A protein surface built from β-strands poses a mixed chemical problem: nonpolar side chains lie beside hydroxyls, charges and backbone groups, and a binder has to compensate for the water it strips from any polar atom. The site here was such a surface, on the bacterial outer membrane protein assembly factor BamE, and the binder was a nanobody. All structures and all effects of sequence changes were predicted by computer, not measured.

The target sequence: MRFTTLCLALSAFVLLACGPPSKHDILSKAETITTKSELEAELGSPSERSKLGPIETWTYQAKDGEVTFLITGDVVRLQATD

The starting nanobody: EVQLLESGGGLVQPGGSLRLSCAASGFTFSFNLMSWVRQAPGKGPEWVSGIILAIGDPYYADSVKGRFTISRDNSKNTLYLQMNSLRAEDTAVYYCAKIDLYHLDLASAYRGQGTLVTVSS

A model of the two together, with the target as the first chain:
């Protein structure tokens, strides 16, 4: 996602939010998400993906750390922050 | 220090059963993917089964699903693998492994010394 393109179209408050989202912002956006497709639609592609058999993790970079989602059977099971 | 000690391997005929045990120490058992990983002669490591201790759900590789059952006893810090309907292709050294939930990578997994399972007529 191109940071500068999106931010230049928005209000002054959004300029402060144009940097990486916080862990809280990521978790808030994910609060009602239950599927892998929904997660990608809402948060975009993760910074890192890992997979081991049916178990997958998606890691998103935040300005104050990282948020990792645990996914099995295309369902988001857990999230953890550093 | 993390320590993992596997036991219960041996020689068994095709169709037979074995139960592997893994005694674990040196970490909290509850927030890891605790797994069984096997390595057949001349091959790379293969993830077999795991349990995500935070949610308690077991997971299996397709090659063993329906034949193997992973379980745990948190009071004894012990992981088990019940292997039924064993086949020759299950012959391998079986490792108990602690895998970081943040990065699911067999190459960086902490594992014990392993226990040999041989399935042969």
């Amino acid at each position: 996602m191109r940071f500068t393109t999106l931010c230049l179209a928005l209000s002054a408050f959004v300029l402060l939010a144009c940097g990486p989202p916080s862990k809280h912002d990521i978790l808030s956006k994910a609060e009602t998400i239950t599927t892998k497709s929904e997660l990608e639609a809402e948060l975009g592609s993760p910074s890192e993906r890992s997979k081991l058999g049916p178990i997958e993790t998606w890691t998103y970079q935040a300005k104050d750390g990282e948020v990792t989602f645990l996914i099995t059977g295309d369902v988001v099971r857990l999230q953890a922050t550093d | 220090e993390v320590q993992l000690l596997e036991s219960g391997g041996g020689l068994v005929q095709p169709g037979g059963s074995l139960r592997l045990s893994c005694a674990a120490s040196g970490f909290t058992f509850s927030f890891n993917l605790m797994s069984w990983v096997r390595q057949a002669p001349g091959k790379g490591p293969e993830w077999v089964s795991g349990i995500i201790l935070a949610i308690g759900d077991p997971y299996y590789a397709d090659s063993v699903k329906g034949r193997f059952t992973i379980s745990r006893d948190n009071s004894k810090n012990t992981l088990y693998l019940q292997m039924n309907s064993l086949r020759a292709e299950d012959t391998a050294v079986y490792y108990c492994a602690k895998i970081d939930l943040y990065h699911l990578d067999l190459a960086s997994a902490y594992r014990g010394q392993g226990t040999l399972v041989t399935v042969s007529s």

Numbering is sequential along each chain and follows no antibody scheme. In the starting model, all three nanobody binding loops (CDR1, CDR2 and CDR3) met the target, as did framework Trp47. Each variant was built from and compared with the current lead, the best design up to that point. Replacements always refer to the nanobody.

The variant p.Leu33Ile + p.Ile52Lys + p.Tyr59Glu + p.Leu104Asp scored far below the starting design. The original residues, spread over all three loops, had each touched target Ile55, and the variant could not be placed reliably. Surrounding a hydrocarbon side chain with charges was probably costly, though no single replacement could be blamed.

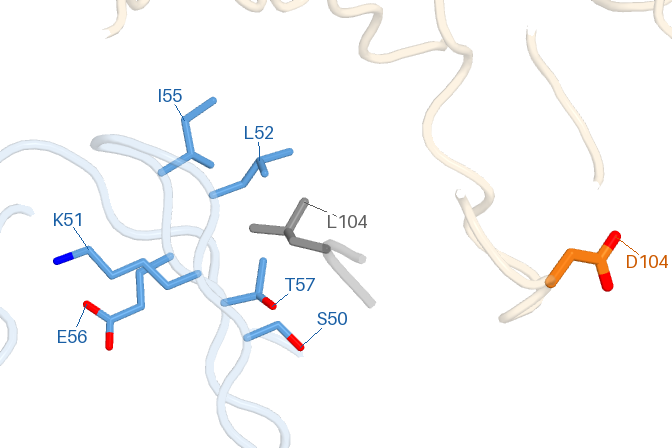
The p.Leu104Asp replacement, overlaid on the earlier pose, with the old side chain gray, the new one orange and target residues, including Ser50, Leu52 and Ile55, blue. Here and below, any dashes link polar atoms that lie close in one sampled model; only those that persist from model to model count as bonds in the text.

With p.Ile52Val + p.Tyr59Arg + p.Leu104Asn, predicted binding was greatly reduced. In CDR2, Tyr59 had rested against target Pro54 and Ile55 and hydrogen-bonded to Thr72, while CDR3 Leu104 had lain across the target stretch from Ser50 to Thr57. No dependable pose emerged, plausibly because arginine and asparagine reproduce those nonpolar surfaces poorly.

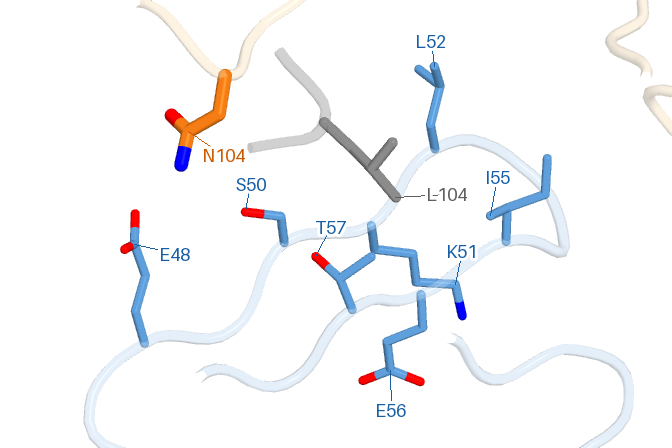
The p.Leu104Asn replacement, overlaid on the earlier pose, beside target Ser50, Leu52 and Thr57.

The combination p.Tyr59Trp + p.Leu101Arg + p.Leu104Trp was predicted to bind far more weakly. It enlarged two contact residues and put a charge where CDR3 Leu101 had met target Leu70. Crowding or charge burial could have been responsible, but the pose was too uncertain to tell.

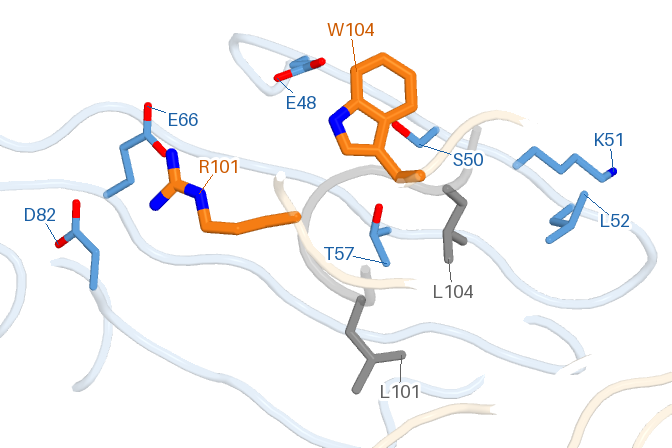
The p.Leu104Trp and p.Leu101Arg replacements, overlaid on the earlier pose, with target Ser50, Leu52, Glu66 and Asp82.

The single replacement p.Leu33Met improved predicted binding and gave a new lead. Like leucine, this CDR1 methionine touched target Ile55. Elsewhere, nanobody Phe31 reached target Thr68, nanobody Trp47 reached target Ile55, and nanobody His103 traded a hydrogen bond to target Glu48 for a backbone one to Ser50. The flexible, unbranched side chain may have let its neighbors settle closer.

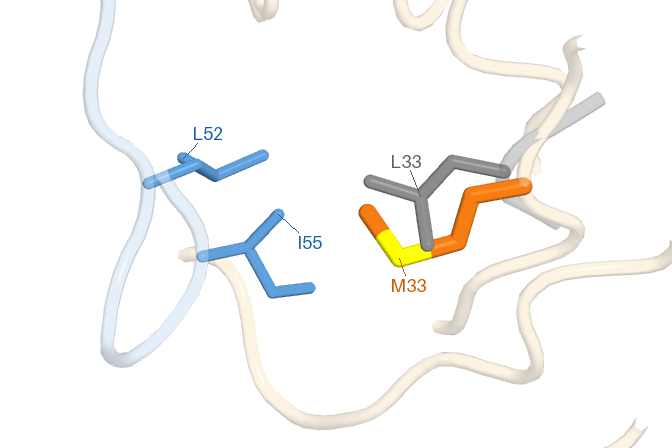
The p.Leu33Met replacement beside target Leu52 and Ile55.

Predicted binding was essentially unchanged by p.Asn32His + p.Met34Leu + p.Tyr102Arg, so the current lead stood. Neither CDR1 position contacted the target steadily, before or after. In CDR3, arginine kept the tyrosine's contact with target Thr68 but not Ala80, suggesting that a ring was dispensable there.

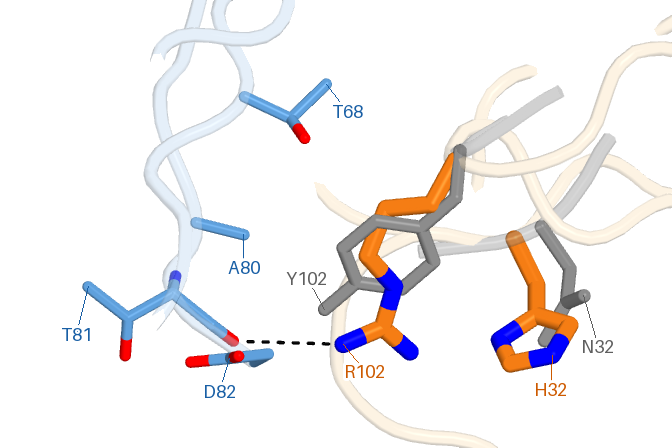
The p.Tyr102Arg and p.Asn32His replacements with target Thr68, Ala80, Thr81 and Asp82.

Next, p.Met33Leu + p.Ala54Gly + p.Tyr59Trp + p.Tyr102Trp scored far below the current lead. No trustworthy pose remained. Besides undoing the methionine, the variant removed the tyrosine that hydrogen-bonded to target Thr72. Tryptophan is aromatic too, but it is bulkier and has no hydroxyl, which may have contributed.

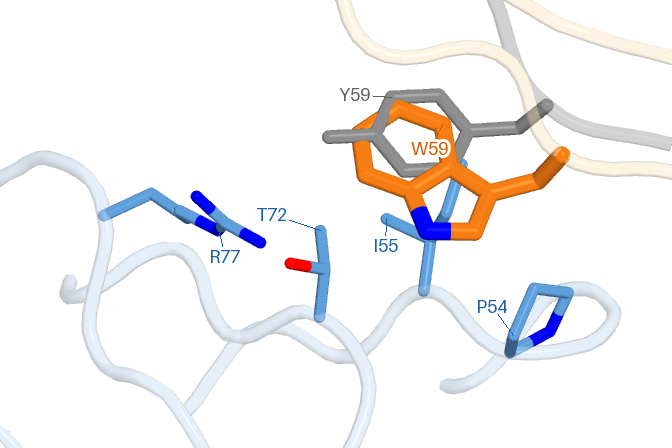
The p.Tyr59Trp replacement with target Pro54, Ile55, Thr72 and Arg77.

On its own, p.Leu104Ser reduced predicted binding. Leucine had touched target Ser50, Lys51, Leu52, Ile55, Glu56 and Thr57, whereas serine made only a hydrogen bond to Ser50, and nanobody His103 lost its backbone bond to that residue. A hydrogen bond that must compete with water was apparently a poor exchange for broad packing.

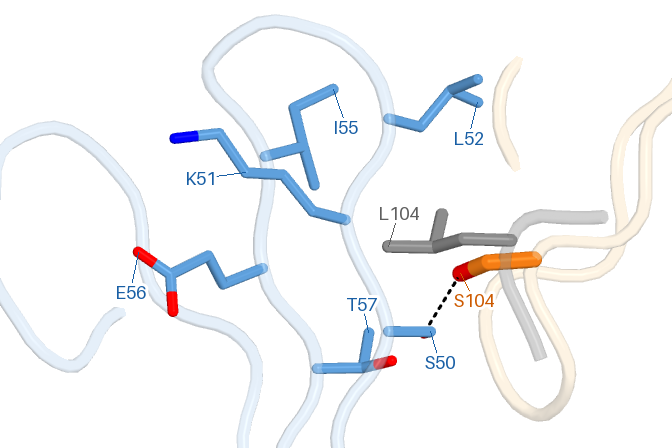
The p.Leu104Ser replacement with target Ser50, Leu52, Ile55 and Thr57.

The variant p.Ile52Val + p.Ile55Leu + p.Leu101Val was predicted to bind more weakly. Both valines still met target Leu70, but nanobody position 52 lost target Ile55, and position 101 lost a backbone hydrogen bond to target Thr57. The new leucine touched target Arg77 as well as Leu78, seemingly too little to compensate. Staying nonpolar did not guarantee the same fit.

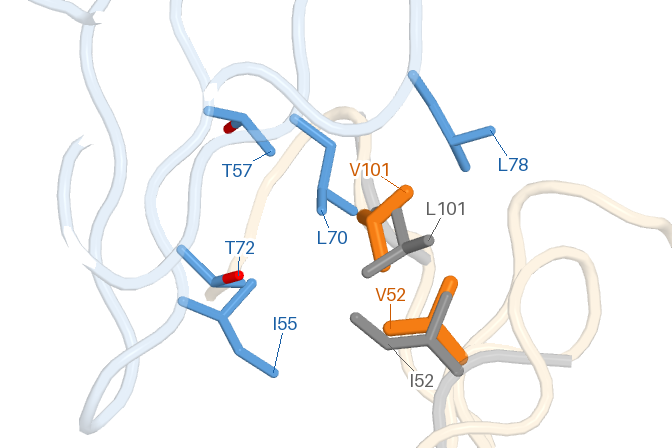
The p.Ile52Val and p.Leu101Val replacements with target Ile55, Thr57 and Leu70.

The set p.Ser30Gly + p.Ala54Leu + p.His103Asp + p.Ser108His scored above the current lead and was carried forward whole. In CDR2, Ala54 had only grazed target Leu78, and the longer leucine settled against it, while neighboring nanobody Ile55 gained target Arg77. The other new residues made no steady contact, and position 103 gave up its bond to target Ser50. Better coverage of target Leu78 was a plausible explanation, though it was not tested alone.

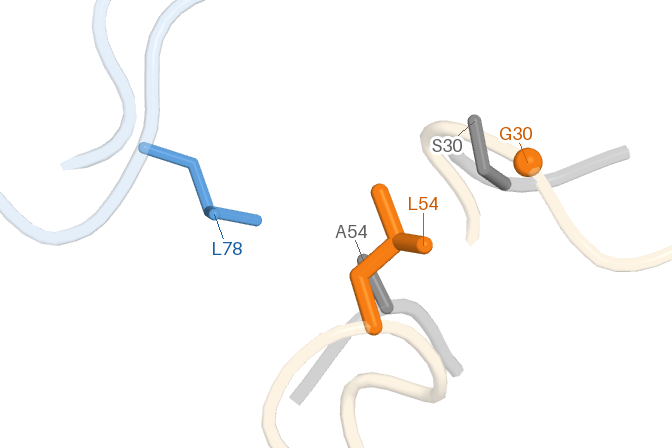
The p.Ala54Leu and p.Ser30Gly replacements with target Leu78.

With p.Phe29Pro + p.Met33Leu + p.Leu54Ala + p.Asp103Lys, predicted binding was reduced. The alanine scarcely reached target Leu78, and nanobody Phe31 lost that residue too. Leucine still met target Ile55, lysine merely brushed target Ser50, and proline had no lasting contact. Reversing two earlier replacements may have outweighed the contacts that CDR3 regained.

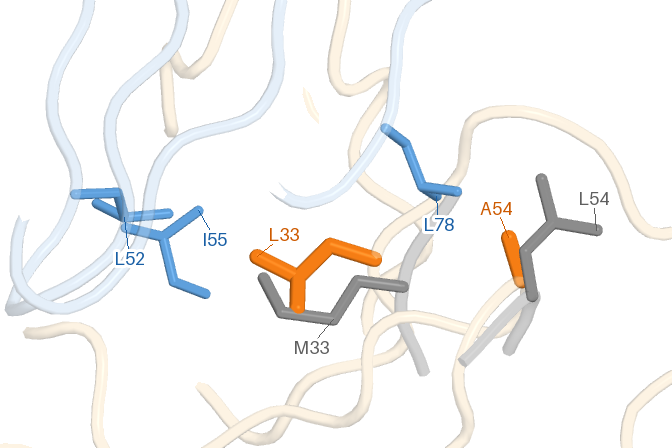
The p.Met33Leu and p.Leu54Ala replacements with target Leu52, Ile55 and Leu78.

The replacement p.Pro58Thr left predicted binding about the same and was not kept. Neither residue at this CDR2 position engaged the target steadily. Adjacent Tyr59 lost its hydrogen bond to target Thr72 at no evident cost, hinting that its ring mattered more than that bond.

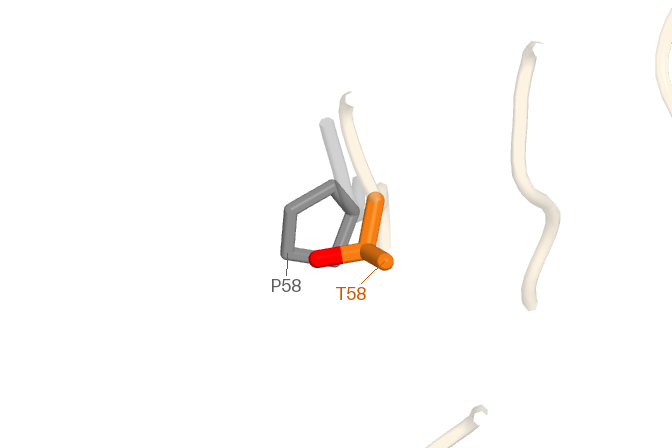
The p.Pro58Thr replacement, with no target residue near enough to be drawn.

The variant p.Ile55Leu + p.Tyr59Arg + p.Leu101Asp was predicted to bind far more weakly. Charges replaced the ring that had covered target Pro54 and Ile55 and the leucine that had covered target Leu70. Either could have disrupted this nonpolar patch, but without a reliable pose the new contacts were unknown.

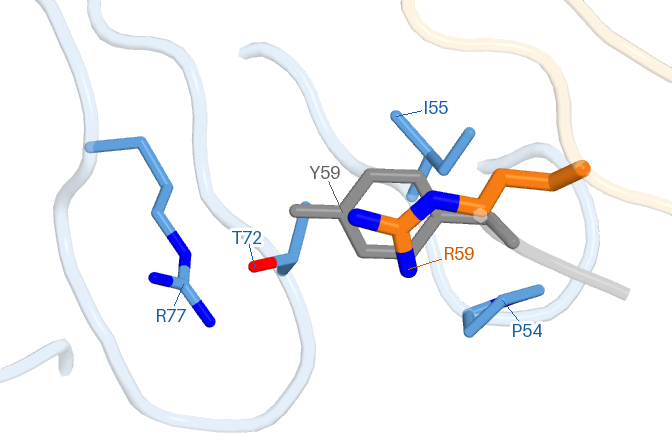
The p.Tyr59Arg replacement with target Pro54, Ile55, Thr72 and Arg77.

After p.Phe29Leu + p.Gly56Asp + p.Tyr102Arg, predicted binding was improved, and this variant became the current lead. Arginine kept the tyrosine's hydrogen bond to the backbone of target Thr81 while giving up its packing against Thr68 and Ala80. Nanobody Phe31 gained target Gln79, and the other two replacements made no steady contact. These changes did not clearly explain the gain, especially as the same arginine had appeared in a neutral variant.

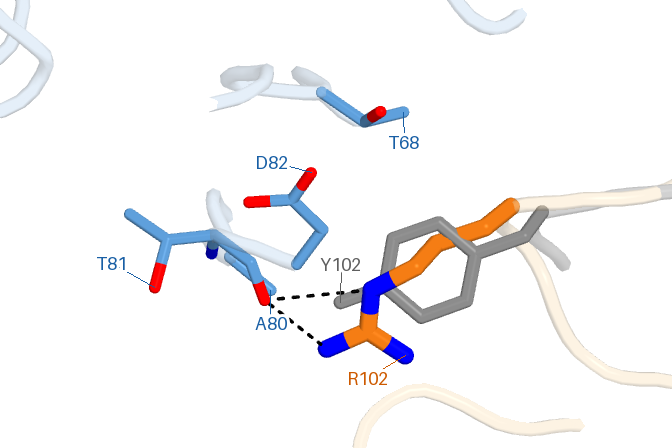
The p.Tyr102Arg replacement with target Thr68, Ala80, Thr81 and Asp82.

Alone, p.Ile52Val scored about level with the current lead and was not adopted. Both side chains met target Leu70, so the extra carbon of isoleucine seemed unnecessary in this background.

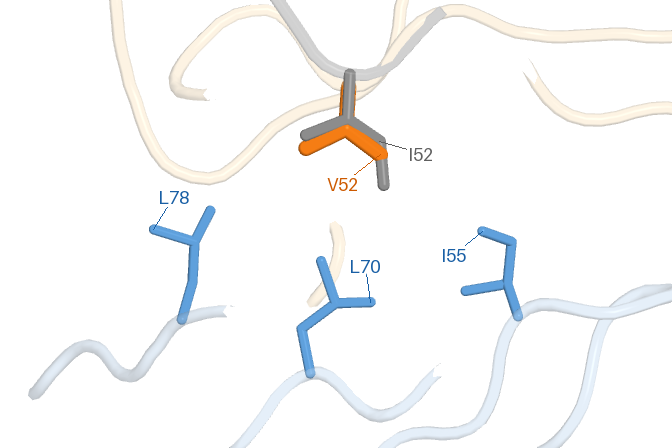
The p.Ile52Val replacement with target Ile55, Leu70 and Leu78.

The combination p.Leu53Glu + p.Leu54Ile + p.Pro58Ile + p.Ala107Gly left predicted binding roughly unchanged, and the current lead stayed. Nanobody Ile54 only skimmed target Leu78, and the other replaced positions had no steady contact. Nanobody Asp57, however, formed a salt bridge with target Arg77, which may have offset the looser packing.

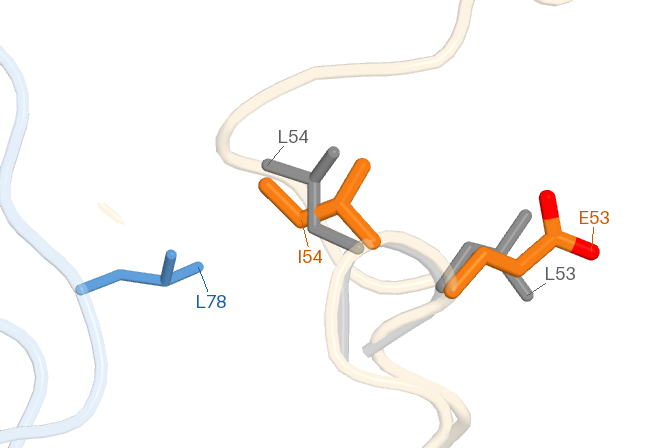
The p.Leu54Ile and p.Leu53Glu replacements with target Leu78.

The variant p.Phe31Leu + p.Leu54Phe + p.Asp57Ile scored far below the current lead. In CDR1, Phe31 had spanned target Thr68, Leu70, Leu78, Gln79 and Ala80, of which leucine retained only Ala80. The new phenylalanine still met target Leu78, and the isoleucine just reached target Arg77. Losing a broad ring that bridged two strands was the likeliest cause, though not an isolated one.

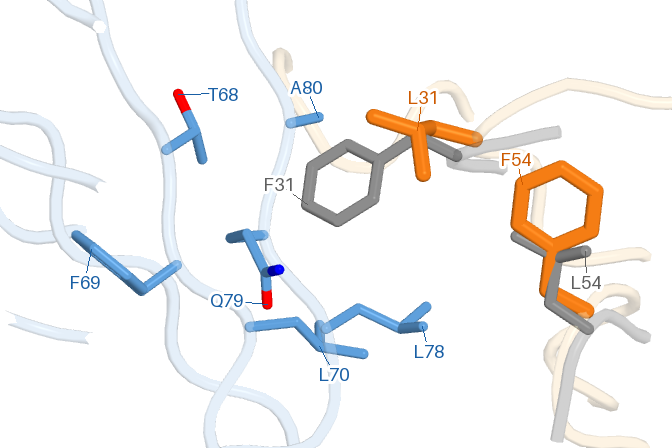
The p.Phe31Leu and p.Leu54Phe replacements with target Thr68, Leu70, Leu78 and Ala80.

By itself, p.Leu101Asp greatly reduced predicted binding. Packing against target Leu70 gave way to a backbone hydrogen bond to Thr57, and nanobody Arg102 exchanged its bond to target Thr81 for a salt bridge with Glu66. The new polar contacts apparently could not pay for placing a carboxylate beside a nonpolar surface.

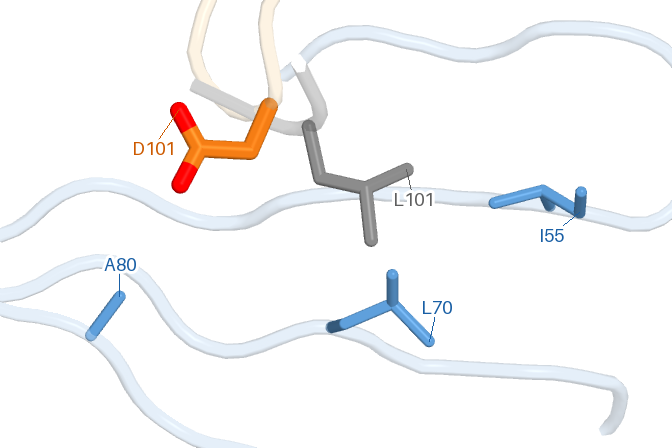
The p.Leu101Asp replacement with target Ile55, Leu70 and Ala80.

With p.Ile52Leu + p.Tyr59Arg + p.Leu104Tyr, the nanobody was predicted to bind far more weakly. It had no well-defined position on the target. The ring over target Pro54 was gone, and tyrosine may have been too large for the leucine's place beside target Leu52.

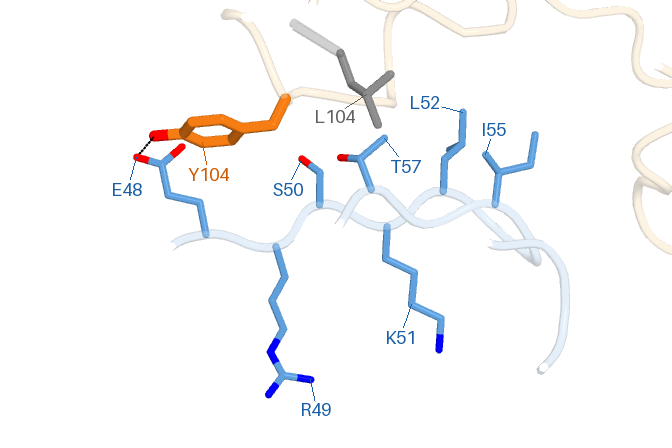
The p.Leu104Tyr replacement with target Ser50, Lys51, Leu52 and Thr57.

The variant p.Ile55Leu + p.Arg102Phe + p.Leu104His scored far below the current lead. Leucine preserved contact with target Arg77 and Leu78, and phenylalanine met target Thr68 and Ala80 through Asp82. The pose shifted, however: histidine left target Leu52 and Ile55 for Glu48, Ser50 and Glu66, and nanobody Phe31 lost target Thr68, Leu70 and Leu78. The new contacts seemed to come at the expense of the central packing.

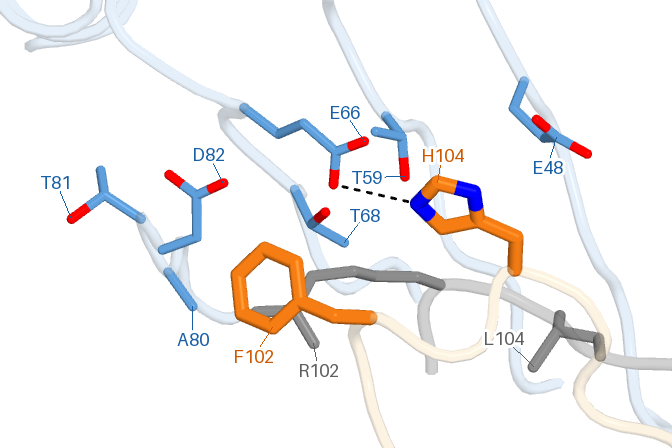
The p.Leu104His and p.Arg102Phe replacements, with the earlier nanobody overlaid on the new pose, near target Glu48, Glu66, Thr68 and Ala80.

The best design overall carried p.Phe29Leu + p.Ser30Gly + p.Leu33Met + p.Ala54Leu + p.Gly56Asp + p.Tyr102Arg + p.His103Asp + p.Ser108His. It was predicted to bind far more tightly than the start, with a confidently modelled interface.

Its sequence: EVQLLESGGGLVQPGGSLRLSCAASGFTLGFNMMSWVRQAPGKGPEWVSGIILLIDDPYYADSVKGRFTISRDNSKNTLYLQMNSLRAEDTAVYYCAKIDLRDLDLAHAYRGQGTLVTVSS

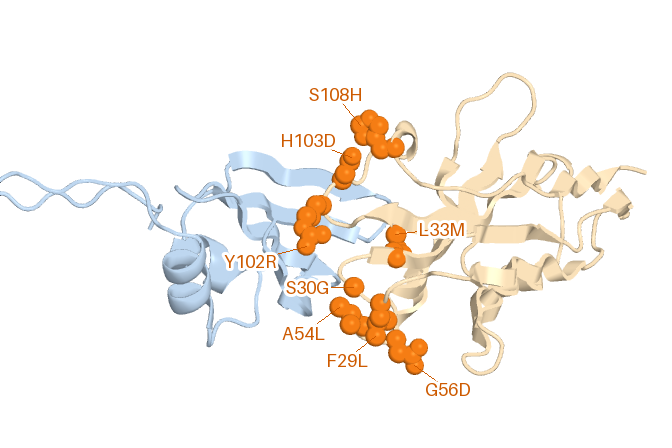
The final complex, with the target pale blue, the nanobody pale orange and side chains that differ from the start as orange spheres.

The predictions favored a binder that covered target Leu52, Pro54, Ile55, Leu70 and Leu78 with well-fitted nonpolar side chains. Single replacements gave the firmest evidence: nanobody position 101 preferred leucine to aspartate, 104 preferred leucine to serine, and 33 preferred methionine to leucine. Combined replacements supported phenylalanine at 31, leucine at 54 and tyrosine at 59. Every variant that altered nanobody Tyr59 lacked a reliable pose, although none altered it alone. Nanobody Trp47 and Leu106 also covered target Leu52 but were never varied.

There was more latitude at nanobody position 52, which accepted isoleucine or valine, and at 102, where tyrosine or arginine could hydrogen-bond to the target backbone. The predictions argued against charges at nanobody positions 59, 101 and 104, against bulkier rings at 59 and 104, and against giving up broad nonpolar packing to gain a hydrogen bond or salt bridge.